# A minibinder against the energy transducer TonB

The starting design is a 67-residue minibinder that lays its third strand alongside a strand of its target, TonB from Sphingobacterium.

Target sequence: MNEVFPEPPYGTNGFKNWVVKNYKIPMEARKAKVNGKLIITFTVGADGKLSNFQIAKDIGYQTGETLISLVRKSSPWKPGYQNGSAVKCGYTFPLSFSNGEIKLDNDTKRQR

Starting binder sequence: EEEVVVTFPGGVRVQFGRRFERLIRRVYRRLEREQPGPSAADVMRALLRAAEEADVGMAFAFEEPDQ

All structures and binding effects described here are computed rather than measured.

Backbone hydrogen bonds join binder Phe60 and Phe62 to target Thr92 and Gly90, respectively. Binder Val5, Gln15 and Ala61 gather around target Phe5. From the binder's second helix, Leu48 touches target Ile39 and Glu52 forms a salt bridge with target Lys57.

Each mutant is built from, and compared with, the parent sequence, meaning the best design so far. All mutations are in the binder.

## Phe60→Tyr

Per the model, binding after Phe60→Tyr moves downward. Phe60, in the third strand, both pairs with target Thr92 and rests against it. Tyrosine adds only a hydroxyl, which may be hard to accommodate here, but the mutant cannot be placed reliably enough to tell. Phe60 stays.

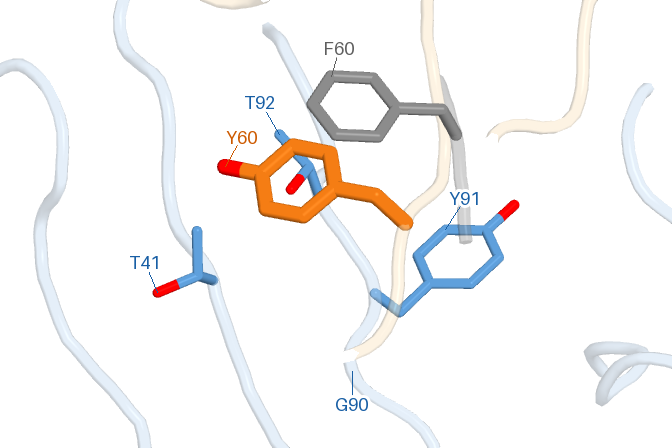
Phe60→Tyr is overlaid on the parent's pose near target Thr41, Gly90, Tyr91 and Thr92, with the old side chain gray, the new one orange and target residues blue. Throughout, dashed lines are the polar contacts of just the one model drawn; a bond that most other predictions lack is treated as absent in the text.

## Gln15→Ala

The Gln15→Ala change decreases the binder's predicted affinity. Gln15 reaches from the second strand to target Phe5, and alanine removes its polar amide. The mutant has no dependable pose, so the cause remains open, and glutamine is kept.

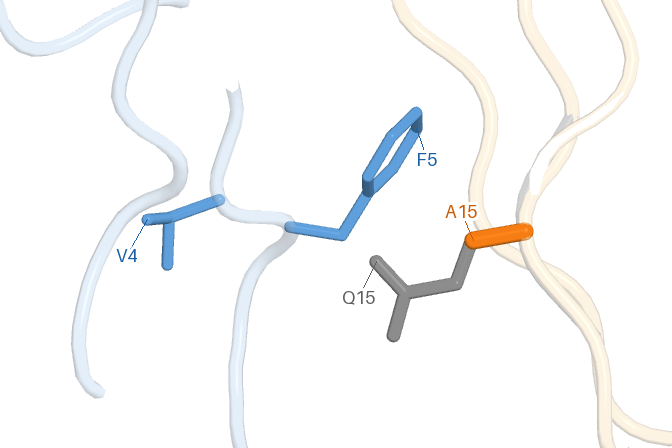
Gln15→Ala is overlaid on the parent's pose beside target Val4 and Phe5.

## Glu52→Phe + Phe62→Ala

Glu52→Phe + Phe62→Ala is predicted to be a setback. The first mutation removes the charge that pairs with target Lys57, and the second removes the ring beside target Gly90. The mutant's placement is uncertain, and neither mutation can be blamed alone. Both are dropped.

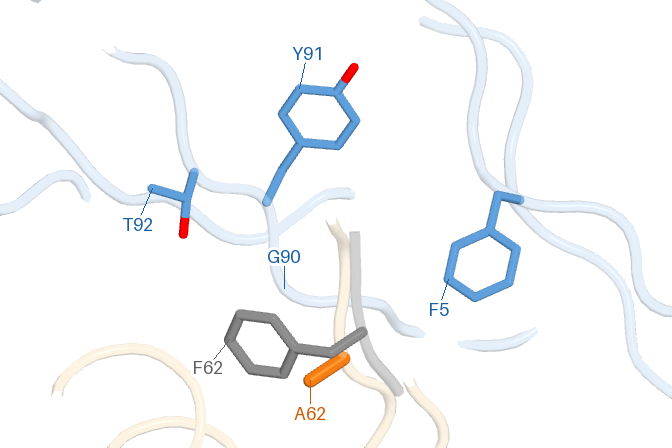
Phe62→Ala is shown with target Phe5, Gly90, Tyr91 and Thr92.

## Phe62→Trp

The computed change in binding for Phe62→Trp is an increase. Tryptophan preserves the backbone hydrogen bond and packing with target Gly90, and also reaches target Thr41 and Tyr91. Its larger ring covers more surface, although that alone need not be the reason for the gain. Trp62 enters the parent sequence.

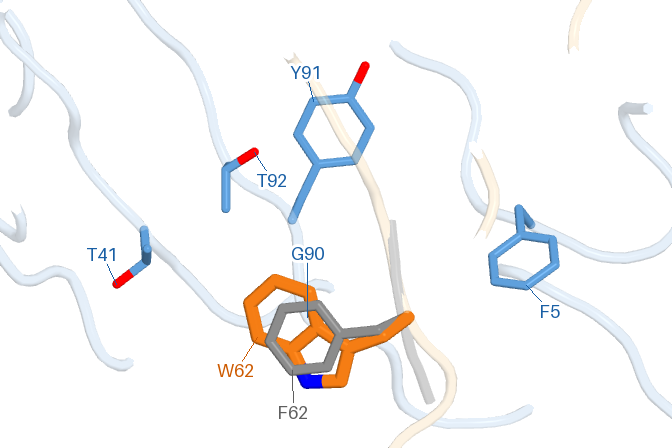
Phe62→Trp is shown with target Thr41, Gly90, Tyr91 and Thr92.

## Gly57→Asp

When modeled, Gly57→Asp appears to enhance binding greatly. This loop glycine only grazes target Lys37, Pro94 and Asp105. Aspartate forms a salt bridge with target Lys37, lies against Pro94 and hydrogen-bonds to Ser96, including its backbone. A short carboxylate seems well matched to these polar partners.

Neighboring contacts also change: binder Asp55 trades target Lys37 for Lys103, and the backbone of binder Val56 bonds to target Lys37. Asp57 is carried forward.

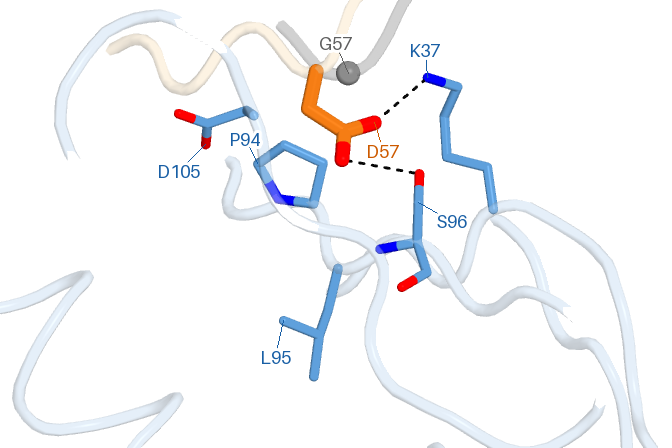
Gly57→Asp is shown with target Lys37, Pro94, Ser96 and Asp105.

## Gln15→Phe

Per the model, binding falls after Gln15→Phe. The ring touches target Glu3 and Val4 as well as Phe5, but binder Val5 loses its own contact with Phe5. A bulky aromatic may fit this shared site poorly despite touching more of it. The parent sequence stands.

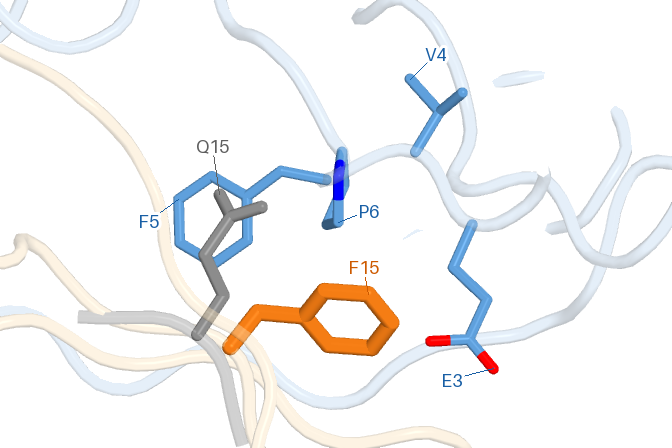
Gln15→Phe is shown with target Glu3, Val4, Phe5 and Pro6.

## Gln15→Ser

The Gln15→Ser change leaves predicted affinity about the same. Serine still meets target Phe5, although binder Glu63 loses a hydrogen bond to target Gln82. A small polar residue apparently suffices where alanine does not. With no clear gain, Gln15 stays.

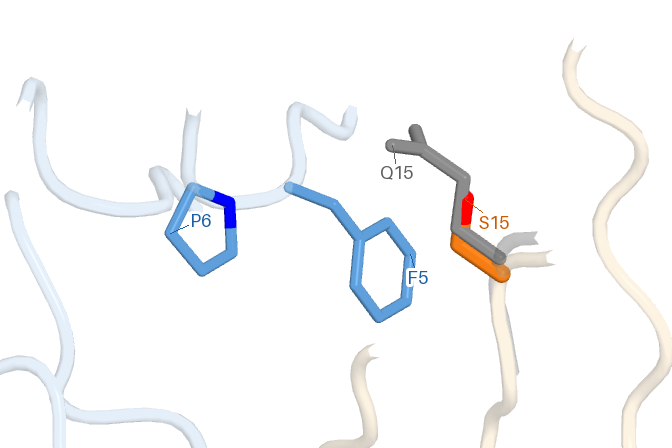
Gln15→Ser is shown with target Phe5 and Pro6.

## Asp57→Ile

Asp57→Ile is predicted to be a large setback. Isoleucine cannot reproduce the polar bonds to target Lys37 and Ser96, and settles against target Lys16, Tyr91 and Phe93 instead. The binder shifts, and its Leu48 leaves target Ile39. This suggests that Asp57, which is retained, helps position more than its own loop.

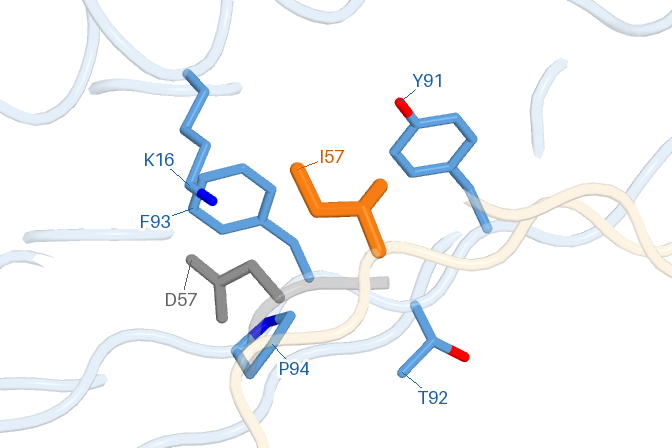
Asp57→Ile is shown near target Lys16, Tyr91 and Phe93, with the parent overlaid on the mutant's pose.

## Asp57→Glu

For Asp57→Glu, the computed change in binding is a decrease. Glutamate keeps the contacts with target Pro94 and Ser96, but pairs with target Lys16 in place of Lys37 and approaches the negative target Asp105. Binder Asp55 also loses its bridge to target Lys103. Length seems to matter as well as charge, and aspartate remains.

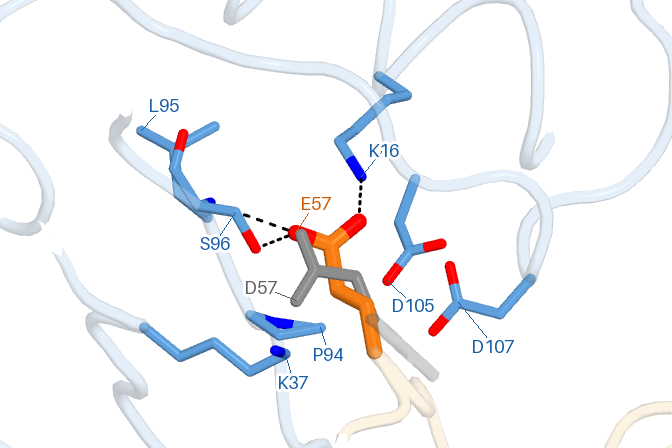
Asp57→Glu is shown with target Lys16, Lys37, Pro94, Ser96 and Asp105.

## Phe60→Pro

When modeled, Phe60→Pro appears to impair binding severely. Proline lacks a backbone amide hydrogen and restricts the chain's geometry, so it probably disrupts strand pairing with target Thr92. No trustworthy pose is available to confirm this, and the mutation is discarded.

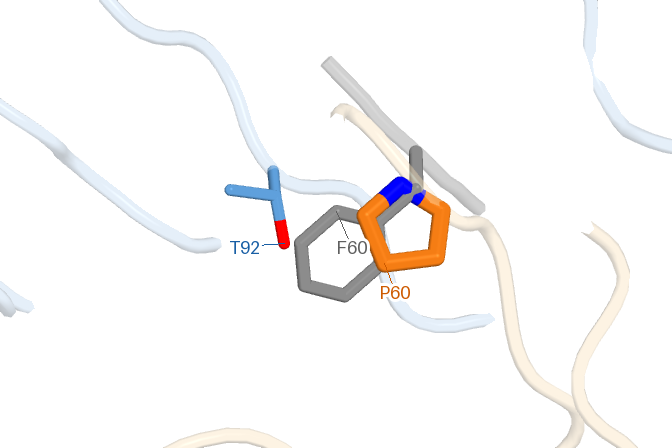
Phe60→Pro is shown with target Thr92.

## Glu63→Arg

Per the model, binding after Glu63→Arg moves upward. Glu63, in the third strand, places a negative charge near target Glu3. Arginine turns that likely repulsion into a salt bridge, keeps the hydrogen bond to target Gln82 and lies along target Gln82, Val87 and Cys89. Charge and packing may both contribute. Arg63 joins the parent sequence.

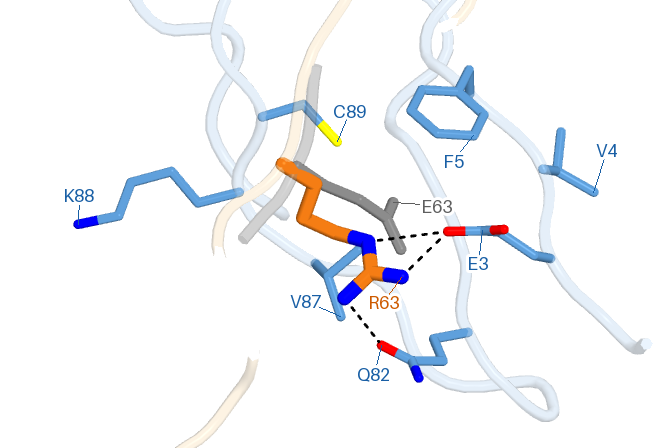
Glu63→Arg is shown with target Glu3, Gln82, Val87 and Cys89.

## Gln15→Tyr

The Gln15→Tyr change lowers predicted affinity. Tyrosine touches target Phe5 as glutamine does, while binder Glu3 loses its hydrogen bond to target Thr12. The local contacts explain little, but the result agrees with phenylalanine in disfavoring a ring here. Gln15 is kept.

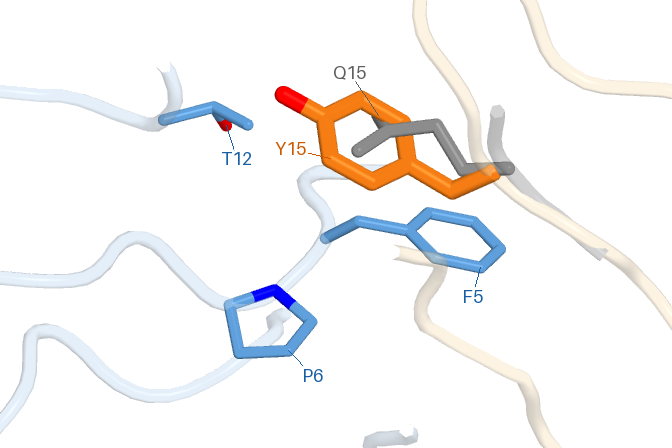
Gln15→Tyr is shown with target Phe5, Pro6 and Thr12.

## Met44→Val + Leu48→Ile

Met44→Val + Leu48→Ile is predicted to be an improvement. Both positions lie in the second helix. Met44 has no consistent target contact, whereas valine brushes target Thr92. Ile48 keeps leucine's contact with target Ile39 and adds Thr92, and binder Asp55 regains its bridge to target Lys37. The β-branched pair may seat the helix more snugly, though their contributions cannot be separated. Both are carried forward.

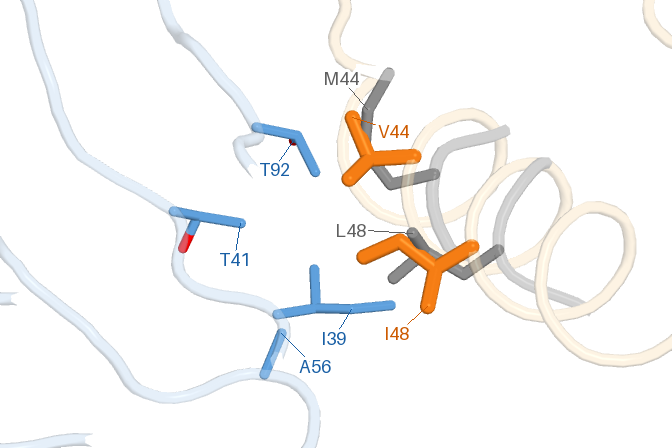
Met44→Val + Leu48→Ile is shown with target Ile39, Thr41, Ala56 and Thr92.

## Glu1→Leu

For Glu1→Leu, the computed change in binding is essentially none. The terminal glutamate sits near the like charge of target Asp107, while leucine only skims target Asn13. Repulsion at a potentially mobile chain end may cost little. Glu1 stays.

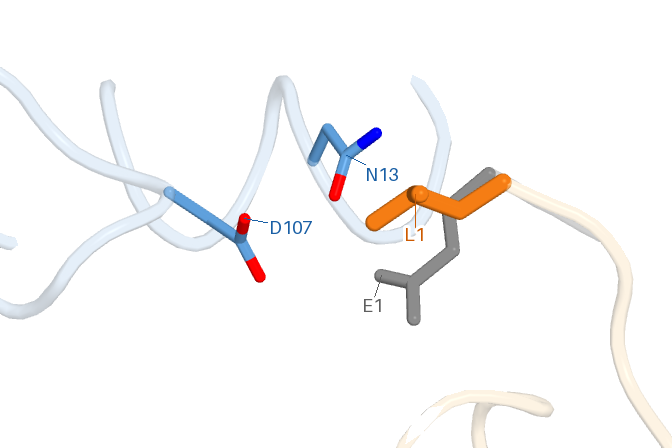
Glu1→Leu is shown with target Asn13 and Asp107.

## Trp62→Asn

When modeled, Trp62→Asn appears to leave binding largely unaffected. Asparagine gives up contact with target Thr41, Tyr91 and Thr92, yet still touches Gly90 and holds the backbone hydrogen bond. Broad packing thus seems dispensable in this background, and contacts alone do not explain tryptophan's advantage over phenylalanine. The parent sequence keeps Trp62.

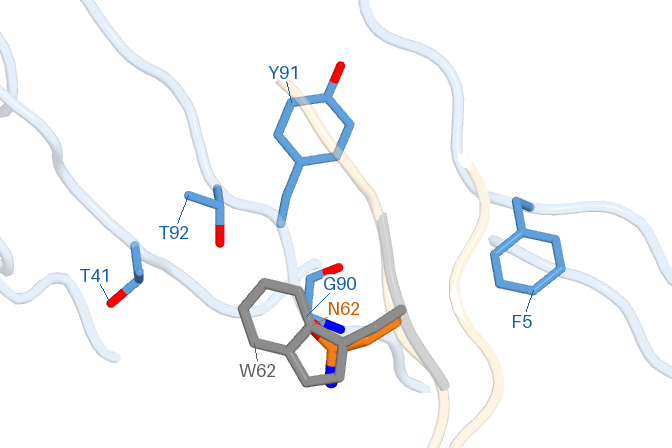
Trp62→Asn is shown with target Thr41, Gly90, Tyr91 and Thr92.

## Asp57→Trp

Per the model, binding drops sharply after Asp57→Trp. The ring lies against target Lys16, Phe93 and Pro94, but aspartate's bonds to target Lys37 and Ser96 are gone. As with isoleucine, hydrophobic contact seems a poor substitute for them. Asp57 is retained.

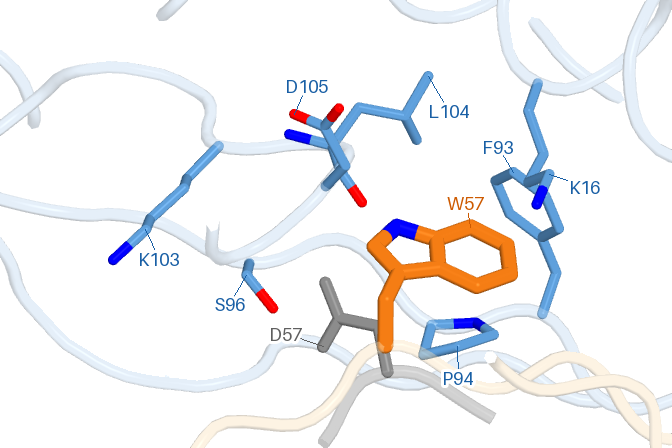
Asp57→Trp is shown with target Lys16, Phe93, Pro94 and Ser96.

## The resulting design and the target's preferences

The best design overall carries Met44→Val + Leu48→Ile + Gly57→Asp + Phe62→Trp + Glu63→Arg. Its predicted binding is far better than that of the starting design, and its interface is modeled with confidence.

Final binder sequence: EEEVVVTFPGGVRVQFGRRFERLIRRVYRRLEREQPGPSAADVVRALIRAAEEADVDMAFAWREPDQ

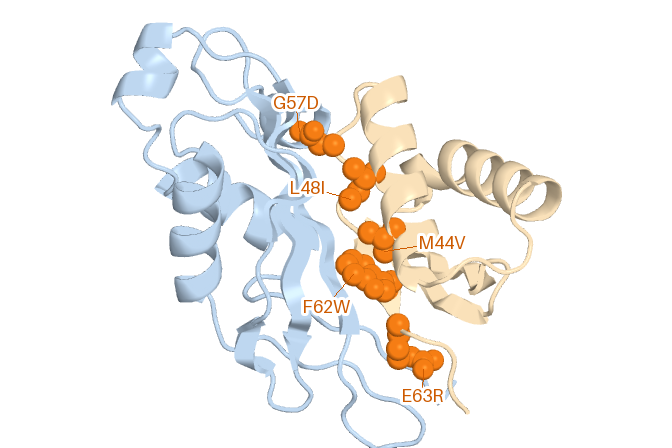
The whole final complex is shown with the target pale blue, the binder pale orange and side chains that differ from the start as orange spheres.

The predictions favor a binder whose third strand pairs with target Gly90 and Thr92. Binder position 60 prefers phenylalanine to tyrosine and especially to proline. At position 62, tryptophan outranks phenylalanine, but asparagine serves about as well as tryptophan.

The strongest side-chain preference among the gains is for aspartate at binder position 57, facing target Lys37 and Ser96. Glutamate fares worse there, and glycine, isoleucine and tryptophan far worse. At position 63, the predictions favor arginine over a negative charge beside target Glu3.

In the binder's second helix, they favor Val44 and Ile48 together, near target Ile39 and Thr92. Beside target Phe5, binder position 15 does best with a polar, nonaromatic side chain such as glutamine or serine, so alanine and aromatic rings are best avoided there.